# Antibody Fv variants against cell division protein ZapA

The target is cell division protein ZapA from the Bacteroidota/Chlorobiota group.

Target sequence: MSTTVKIQVLGHTLPLKVADHEAKSIQRVGQFVDETLSEFTEAAKNQPESLVLILGAMRIAETLFGEQRKTEALQTEVRTLRQELESLKKESQEALETAAAQGGASGRAEHEIQDEVISSLTKRLEQLVDAHQTGASGTSAPF

Starting Fv, numbered sequentially along each chain: VH: QVQLQQSGADLVRPGASVKLSCTASGFHLIISTIHWVKQRPEQGLEWIGRILVAFSVPKYAPKFQDKATLTADTSSNTAYLQLSSLTSEDTAVYYCGRIGPYSSWGQGTTLTVSS VL: DIVMTQSQKLMSTSVGDRVSITCKASQIVGTRFAWYQQKPGQSPKPLIYLISYRQTGVPDRFTGSGSGTDFTLTINNVQSDDLADYFCLQYGSIPLTFGAGTKLELK

Folding the sequences together gives this model.
């Protein structure tokens, strides 16, 4: 199913026929472009509209490149966190196997070992989250 | 990373002028609008003005038209707020920033005007 | 000048609550309306622009709404990290004008 969305940019109306599920996102794109361009419109009253469009496009491109750099940094951090998780899973499995080999007592003793492993993993995850928030919070705010 | 780094705290005498700086990194000042805001505990946040750097076009709140001058130097990626004829009413924290979807703010500069 | 009025200067809440902070403009404001958060000793941090769009990195428990002269910032499931001053800004008409702020504190 499709709908027609009217996009307002610099006082121009652009009717676009899109799928129903795309209507909200294309409106957001139009509003973002219009907000970017409006930054220049008052100051550019004596300038051709093409200059406003060029500066707006440059601003959007600058933001795109900045977001691409942030994405690459986040992908690296995700890979690092996945490697740490696999290491913790290996440690957890080895700890459980050691407890079983030592002739585990009741189910209570096994639960105590599982609790210790969970506590250790939780502490390591908290350290990784804290380090991520310290380094990543600056990259998530600016464009 | 996007950052606006402001000059350090300043202590000045009444009647003098001061020039506060705001250096951009991670984005290009030439295609940006930089706003300046004054904050005092009992007066709240007051908009001083803005400069669209590409055209060197400042706009000021009427209250600040005779007090403030906004400039920018694209070679150093730095915006400036100059305050003239300083009085105790100019004692405040001054912020530079961008508004809207690209919003980012400097850490602020504390200005103290004292005899 | 457009005067932005935040009628509640101080709001007490508990962790997990839902809080609504209001801002009323003296004249009709278009879509260029924003919300900012400020903690003691820090610069203003952007939360919302264009009435309802969250800035990058802002949790989805923050929502903005309103039109015309009446605007609302809603915080669902308040966390201790959300205890701060909140102020509105209209940025569509010069001079840009801020609300006086609403302080959110824990009961």
């Amino acid at each position: 199913m499709s709908t027609t969305v009217k996009i307002q940019v610099l006082g121009h109306t652009l009717p676009l026929k899109v799928a129903d599920h795309e209507a909200k996102s294309i409106q957001r794109v139009g509003q973002f472009v219009d907000e970017t361009l409006s930054e220049f419109t008052e100051a550019a009253k004596n300038q051709p509209e093409s200059l406003v469009l060029i500066l707006g496009a440059m601003r959007i491109a600058e933001t795109l490149f900045g977001e691409q750099r942030k994405t690459e940094a986040l992908q690296t951090e995700v890979r690092t966190l996945r490697q740490e998780l696999e290491s913790l899973k290996k440690e957890s499995q080895e700890a459980l196997e050691t407890a079983a080999a030592q002739g585990g007592a009741s189910g209570r003793a096994e639960h105590e070992i599982q609790d210790e492993v969970i506590s250790s993993l939780t502490k390591r995850l908290e350290q990784l989250v804290d380090a991520h928030q310290t380094g990543a919070s600056g990259t998530s705010a600016p464009f | 990373q996007v950052q606006l780094q402001q000059s350090g705290a300043d202590l000045v005498r009444p009647g003098a002028s001061v020039k506060l700086s705001c250096t951009a990194s991670g984005f290009h000042l030439i295609i940006s609008t930089i706003h300046w805001v004054k904050q005092r505990p009992e007066q709240g946040l007051e908009w001083i003005g803005r400069i669209l750097v590409a055209f060197s076009v400042p706009k000021y709140a009427p209250k600040f038209q005779d007090k403030a001058t906004l400039t920018a130097d694209t070679s150093s990626n730095t915006a400036y707020l100059q305050l003239s004829s300083l009085t105790s009413e100019d004692t405040a924290v001054y912020y530079c920033g961008r508004i809207g979807p690209y919003s980012s703010w400097g850490q602020g500069t504390t200005l103290t005007v004292s005899s | 000048d457009i005067v932005m009025t935040q009628s509640q200067k101080l709001m007490s809440t508990s962790v997990g609550d839902r809080v609504s902070i209001t801002c009323k403009a003296s004249q009709i404001v278009g879509t260029r309306f924003a919300w900012y958060q400020q903690k003691p000793g820090q610069s203003p941090k952007p939360l919302i622009y264009l009435i309802s769009y969250r800035q990058t990195g802002v949790p989805d428990r923050f929502t903005g709404s309103g039109s015309g002269t009446d605007f609302t910032l809603t915080i669902n499931n308040v966390q201790s990290d959300d205890l701060a001053d909140y102020f509105c800004l209209q940025y569509g008409s010069i001079p840009l004008t801020f609300g006086a702020g609403t302080k959110l504190e824990l009961k």

All structures and binding outcomes described here come from computation, not experiment.

## The CDR-H3 tip and neighbouring loops

Once VH His28Phe + VH Tyr102Gly is introduced, the predicted interaction is essentially preserved. VH Phe28 keeps the backbone hydrogen bond and packing at target Glu62, but not the side-chain bond. VH Gly102 gives up the tyrosine's contacts with target Phe32, Thr36, Arg59 and Thr63. The pose shifts, and new contacts, including a salt bridge from VH Arg98 to target Glu62, may compensate.

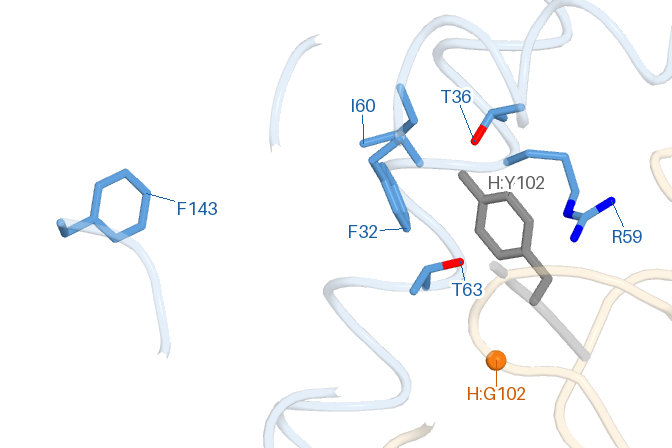
VH Tyr102Gly near target Phe32, Thr36, Arg59 and Thr63, with the old side chain gray, the new one orange and target residues blue. Only one of the repeated predictions is pictured each time, with dashes for its possible hydrogen bonds; the text follows the consensus of the predictions, so the two can differ.

For VL Arg32Leu + VL Tyr91Leu, the computed verdict is detrimental. VL Arg32 forms salt bridges with target Asp34 and Glu35 and hydrogen-bonds to Ser38, while VL Tyr91 hydrogen-bonds to target Glu35. The leucines leave only a marginal contact with target Ser38, suggesting that this acidic patch needs polar partners.

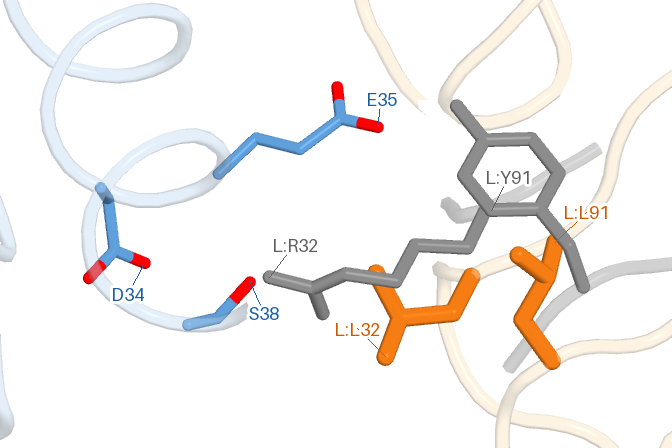
VL Arg32Leu + VL Tyr91Leu beside target Asp34, Glu35 and Ser38.

The candidate VH Phe55Leu + VH Pro101Ser + VH Tyr102Gly is predicted to bind about as well as the starting design. VH Leu55 retains target Ala44 and Leu51 but loses Ala43, Gln47 and Leu55. VH Ser101 still packs against target Phe32, while VH Gly102 again makes no lasting contact. The contacts do not explain why these losses cost so little.

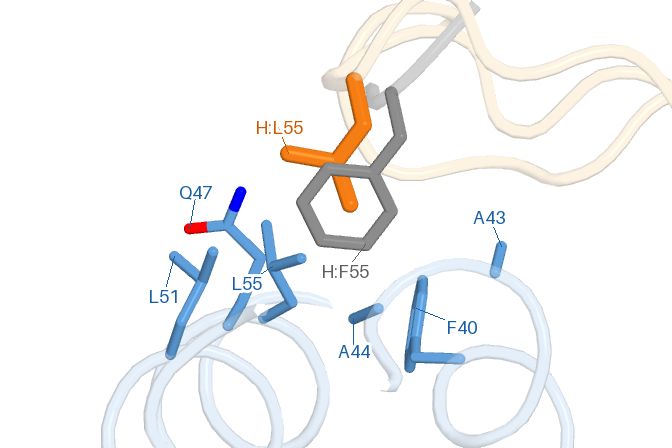
VH Phe55Leu among target Phe40, Ala43, Ala44, Gln47, Leu51 and Leu55.

## The CDR-H1 and CDR-H2 contacts

The VH His28Arg + VH Leu52Arg + VH Phe55Pro variant suffers a large loss of predicted affinity. Originally, VH His28 bonds to target Glu62, VH Leu52 rests on target Phe40 and Ala43, and VH Phe55 covers the adjoining, largely nonpolar surface. The variant cannot be placed reliably. A charge against that surface or a proline distorting the loop could be responsible.

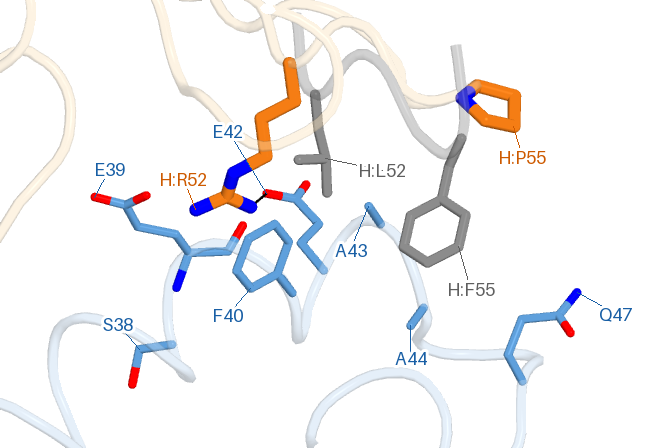
VH Phe55Pro + VH Leu52Arg near target Phe40, Ala43, Ala44 and Gln47.

With VH Leu52Phe + VH Arg98Thr in place, the modelled interaction is undermined. The pose is too uncertain to assign new contacts. Phenylalanine may be too bulky where VH Leu52 meets target Phe40 and Ala43. Removing VH Arg98 should relieve repulsion from target Arg59, but any benefit is hidden in this combination.

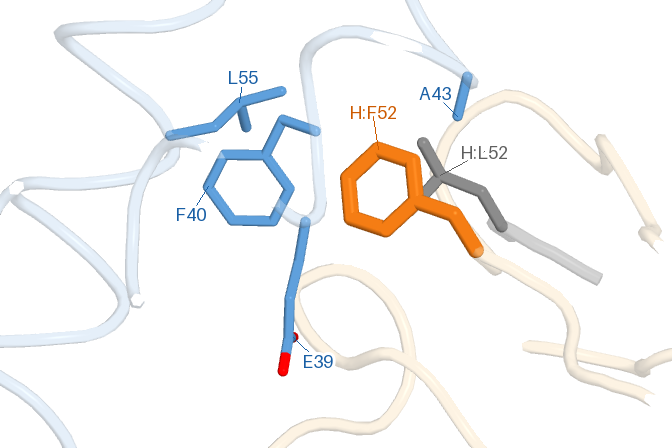
VH Leu52Phe beside target Glu39, Phe40, Ala43 and Leu55.

The computed effect of VH Ile31Glu + VL Ile94Gly is severely detrimental. VH Ile31 packs against target Met58, Arg59 and Glu62, whereas VL Ile94 only grazes target Glu42. No dependable pose emerges. Replacing a well-packed hydrophobe with an acid near target Glu62 is the likelier cause, although neither mutation is tested alone.

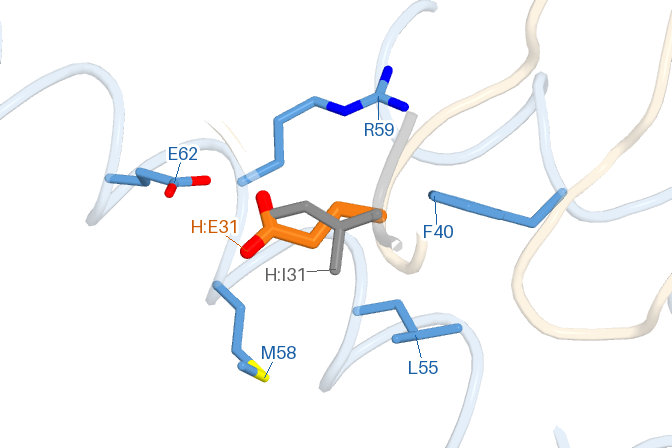
VH Ile31Glu near target Met58, Arg59 and Glu62.

## The loops around target Glu35 and Arg59

The candidate VH Val53Ala + VH Ala54Val + VH Pro101Val is predicted to bind better. VH Val101 keeps the packing on target Phe32 and Glu35 and adds a backbone hydrogen bond to Glu35, plausibly because valine has the amide hydrogen that proline lacks. VH position 53 stays out of contact and VH position 54 still only brushes target Leu55, but indirect effects cannot be excluded. All three mutations carry forward as the current lead.

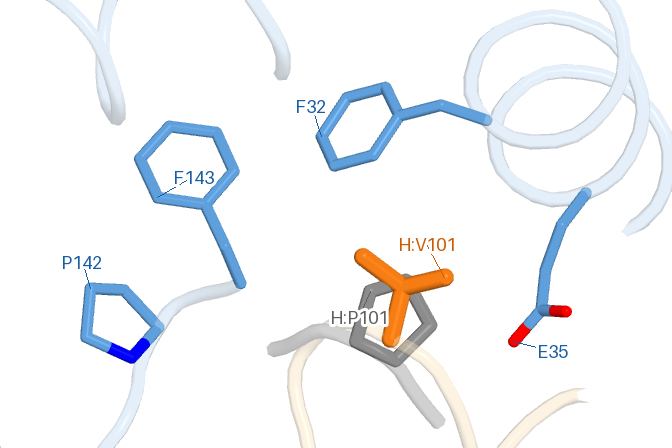
VH Pro101Val beside target Phe32 and Glu35.

The VH Tyr102Ser + VL Tyr49Lys variant roughly keeps the current lead's predicted affinity. VH Ser102 trades the tyrosine's broad packing for a hydrogen bond to target Arg59, to which the VH Ile31 backbone also bonds. These gains may offset the lost hydrogen bond between VL Tyr49 and target Arg28. Neither mutation is retained.

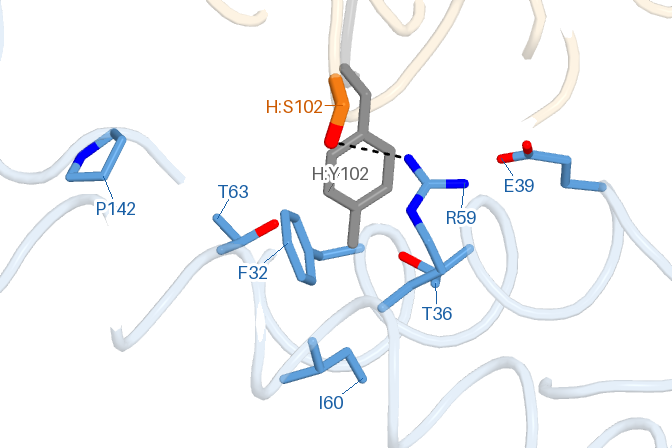
VH Tyr102Ser among target Phe32, Thr36, Arg59 and Thr63.

When VH Thr33Ser + VH Tyr102Ser is made instead, the modelled interaction is again preserved. VH Ser33 touches target Glu39 only lightly, as the threonine does in the current lead. VH Ser102 now merely skims target Arg59 and Thr63, further evidence that the ring is dispensable despite its extensive contacts.

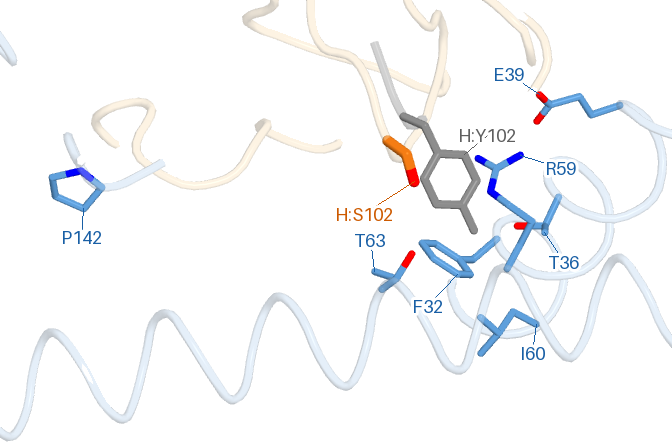
VH Tyr102Ser with target Thr36, Glu39, Arg59 and Thr63.

For VH Phe55Tyr + VL Tyr53Gln, the computed change is inconsequential. VH Tyr55 hydrogen-bonds to the backbone of target Phe40 and packs against Phe40 and Ala43, while leaving Leu51. VL Gln53 still packs on target Arg28 and moves its hydrogen bond there from Gln31. Both sites appear to exchange comparable interactions.

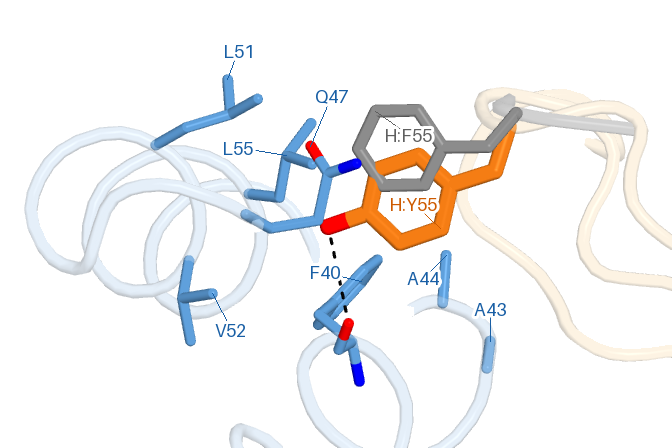
VH Phe55Tyr among target Phe40, Ala43, Ala44, Gln47, Leu51 and Leu55.

The candidate VH Val57Ser + VH Val101Ser + VL Tyr53Gln is expected to bind about as well as the current lead. VH Ser101 keeps its backbone bond to target Glu35 and replaces packing there with a side-chain hydrogen bond. VH Ser57 loses most of the valine's contact with target Ala43, which could cancel any gain. VL Gln53 again bonds to target Arg28.

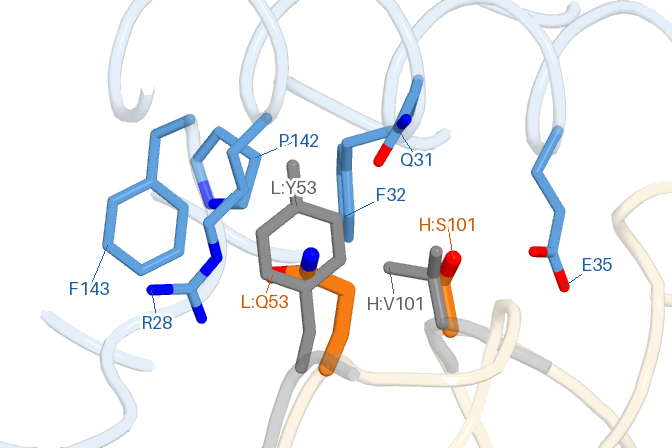
VH Val101Ser + VL Tyr53Gln near target Arg28, Gln31, Phe32 and Glu35.

The VH Tyr102Arg + VL Leu50Phe variant loses predicted affinity. The pose shifts, and VH Arg102 packs only on target Thr63, while VL Phe50 meets target Gln31 and Glu35 as the leucine does. Because glycine and serine are tolerated at VH position 102, losing the ring is an unlikely explanation. Positive charge near target Arg59, or crowding by VL Phe50, fits better.

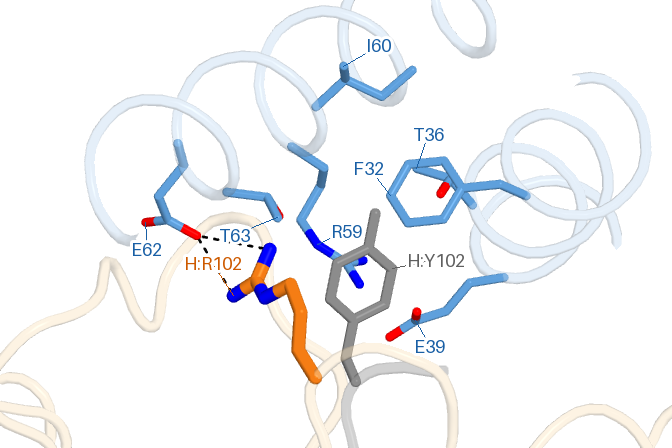
VH Tyr102Arg near target Phe32, Thr36, Arg59 and Thr63.

## The surfaces around target Glu42, Gln31 and Glu62

Once VL Gln55His + VL Ile94Phe is introduced, the predicted interaction is strengthened. VL Phe94 packs against target Glu42, where the isoleucine has no stable contact, and VH Phe55 gains packing on target Phe40. The ring's longer reach may help, though VL His55, which like the glutamine makes no persistent contact, could act indirectly. Both mutations join the current lead.

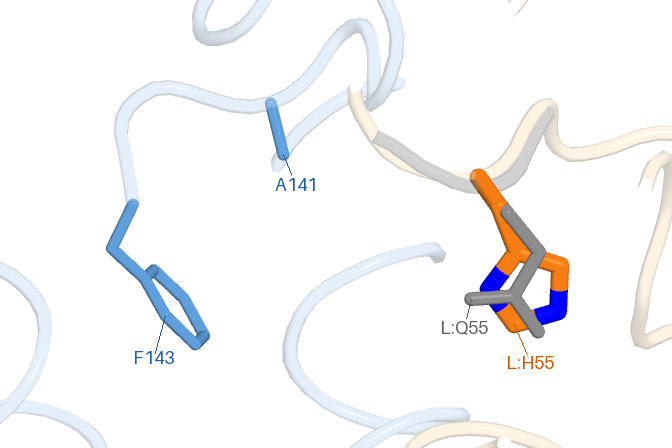
VL Gln55His with target Ala141 and Phe143.

The computed verdict on VH Arg50Trp + VL Thr31Tyr is neutral. VH Trp50 replaces a salt bridge to target Glu42 with packing on Glu39 and Glu42. VL Tyr31 goes from a glancing contact with target Gln31 to packing there and hydrogen-bonding to Asp34 and the Glu35 backbone. However, VL Arg32 leaves target Asp34 and Ser38 for Glu35 and Glu42, so gains and losses may balance.

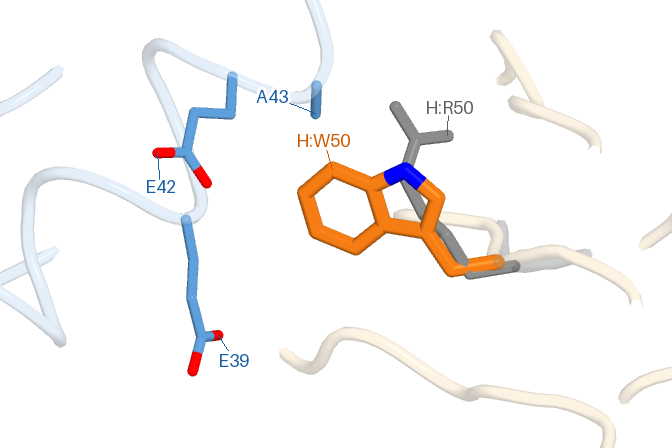
VH Arg50Trp beside target Glu39, Glu42 and Ala43.

The candidate VH Arg50Met + VL Tyr53Pro is predicted to bind worse. VH Met50 loses the salt bridge to target Glu42 without the packing that tryptophan supplies. VL Pro53 abandons target Arg28 and Gln31, and VL Tyr49 also loses its bond to target Arg28. The tolerated substitutions at both positions keep some contact, which may explain the difference.

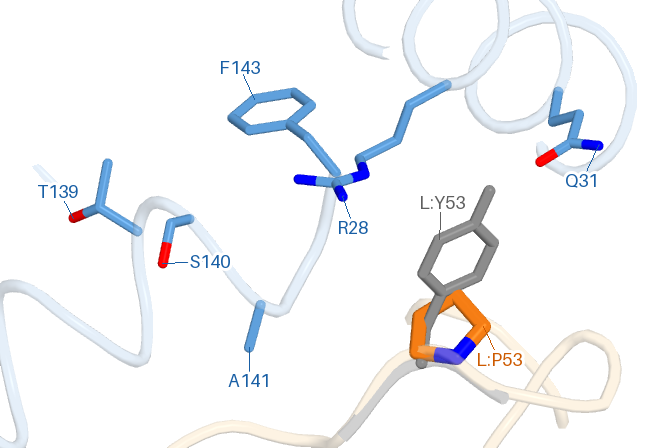
VL Tyr53Pro near target Arg28 and Gln31.

The VH Ser32Asn + VH Val101Ser variant gains predicted affinity. VH Asn32 packs on target Arg59, which the serine scarcely reaches, and hydrogen-bonds to both Arg59 and Glu62. Its amide can donate and accept hydrogen bonds, suiting these oppositely charged partners. VH Ser101 again adds a side-chain bond to target Glu35. Its earlier neutral appearances point toward the asparagine without isolating it. Both mutations are retained.

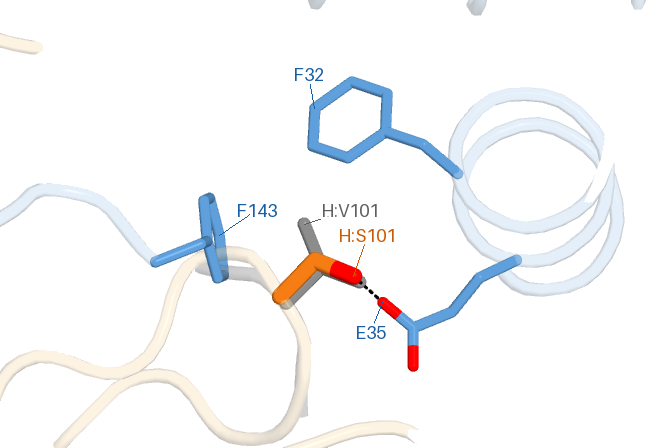
VH Val101Ser beside target Phe32 and Glu35.

## The assembled interface

The best design overall carries VH Ser32Asn + VH Val53Ala + VH Ala54Val + VH Pro101Ser + VL Gln55His + VL Ile94Phe. It is predicted to bind far better than the starting Fv, with a confidently modelled interface.

Final sequence: VH: QVQLQQSGADLVRPGASVKLSCTASGFHLIINTIHWVKQRPEQGLEWIGRILAVFSVPKYAPKFQDKATLTADTSSNTAYLQLSSLTSEDTAVYYCGRIGSYSSWGQGTTLTVSS VL: DIVMTQSQKLMSTSVGDRVSITCKASQIVGTRFAWYQQKPGQSPKPLIYLISYRHTGVPDRFTGSGSGTDFTLTINNVQSDDLADYFCLQYGSFPLTFGAGTKLELK

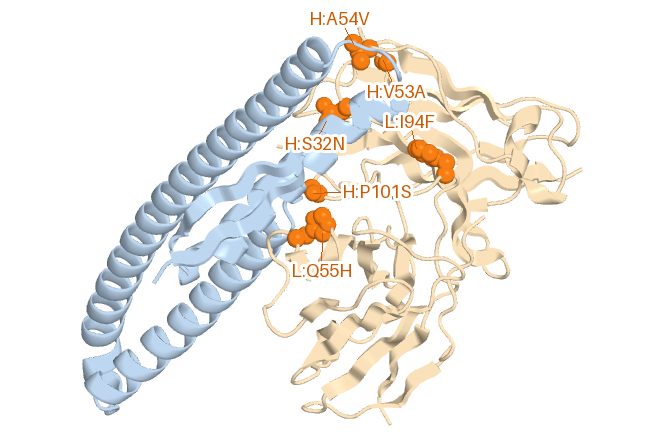
The final complex, with the target pale blue, the binder pale orange and side chains that differ from the start as orange spheres.

Along the target's Asp34, Glu35 and Ser38, the predictions favor hydrogen-bond donors and positive charge: VL Arg32, VL Tyr91 and a residue with a free backbone amide at VH position 101. At target Met58, Arg59 and Glu62, they favor hydrophobic VH Ile31 next to a neutral amide at VH position 32. The nonpolar surface around target Phe40, Ala43 and Leu55 suits VH Leu52, VH Val54 and phenylalanine, tyrosine or leucine at VH position 55. Target Arg28 and Gln31 suit tyrosine or glutamine at VL position 53. VH position 102 tolerates small residues, and VL Phe94 is a less certain preference, since its contact with target Glu42 is not evident in the final model.

The predictions disfavor leucines facing the acidic patch, an acid at VH position 31, arginine or phenylalanine at VH position 52, arginine at VH position 102, and proline at VH position 55 or VL position 53. Each is tested only alongside other mutations, so these cautions remain inferences.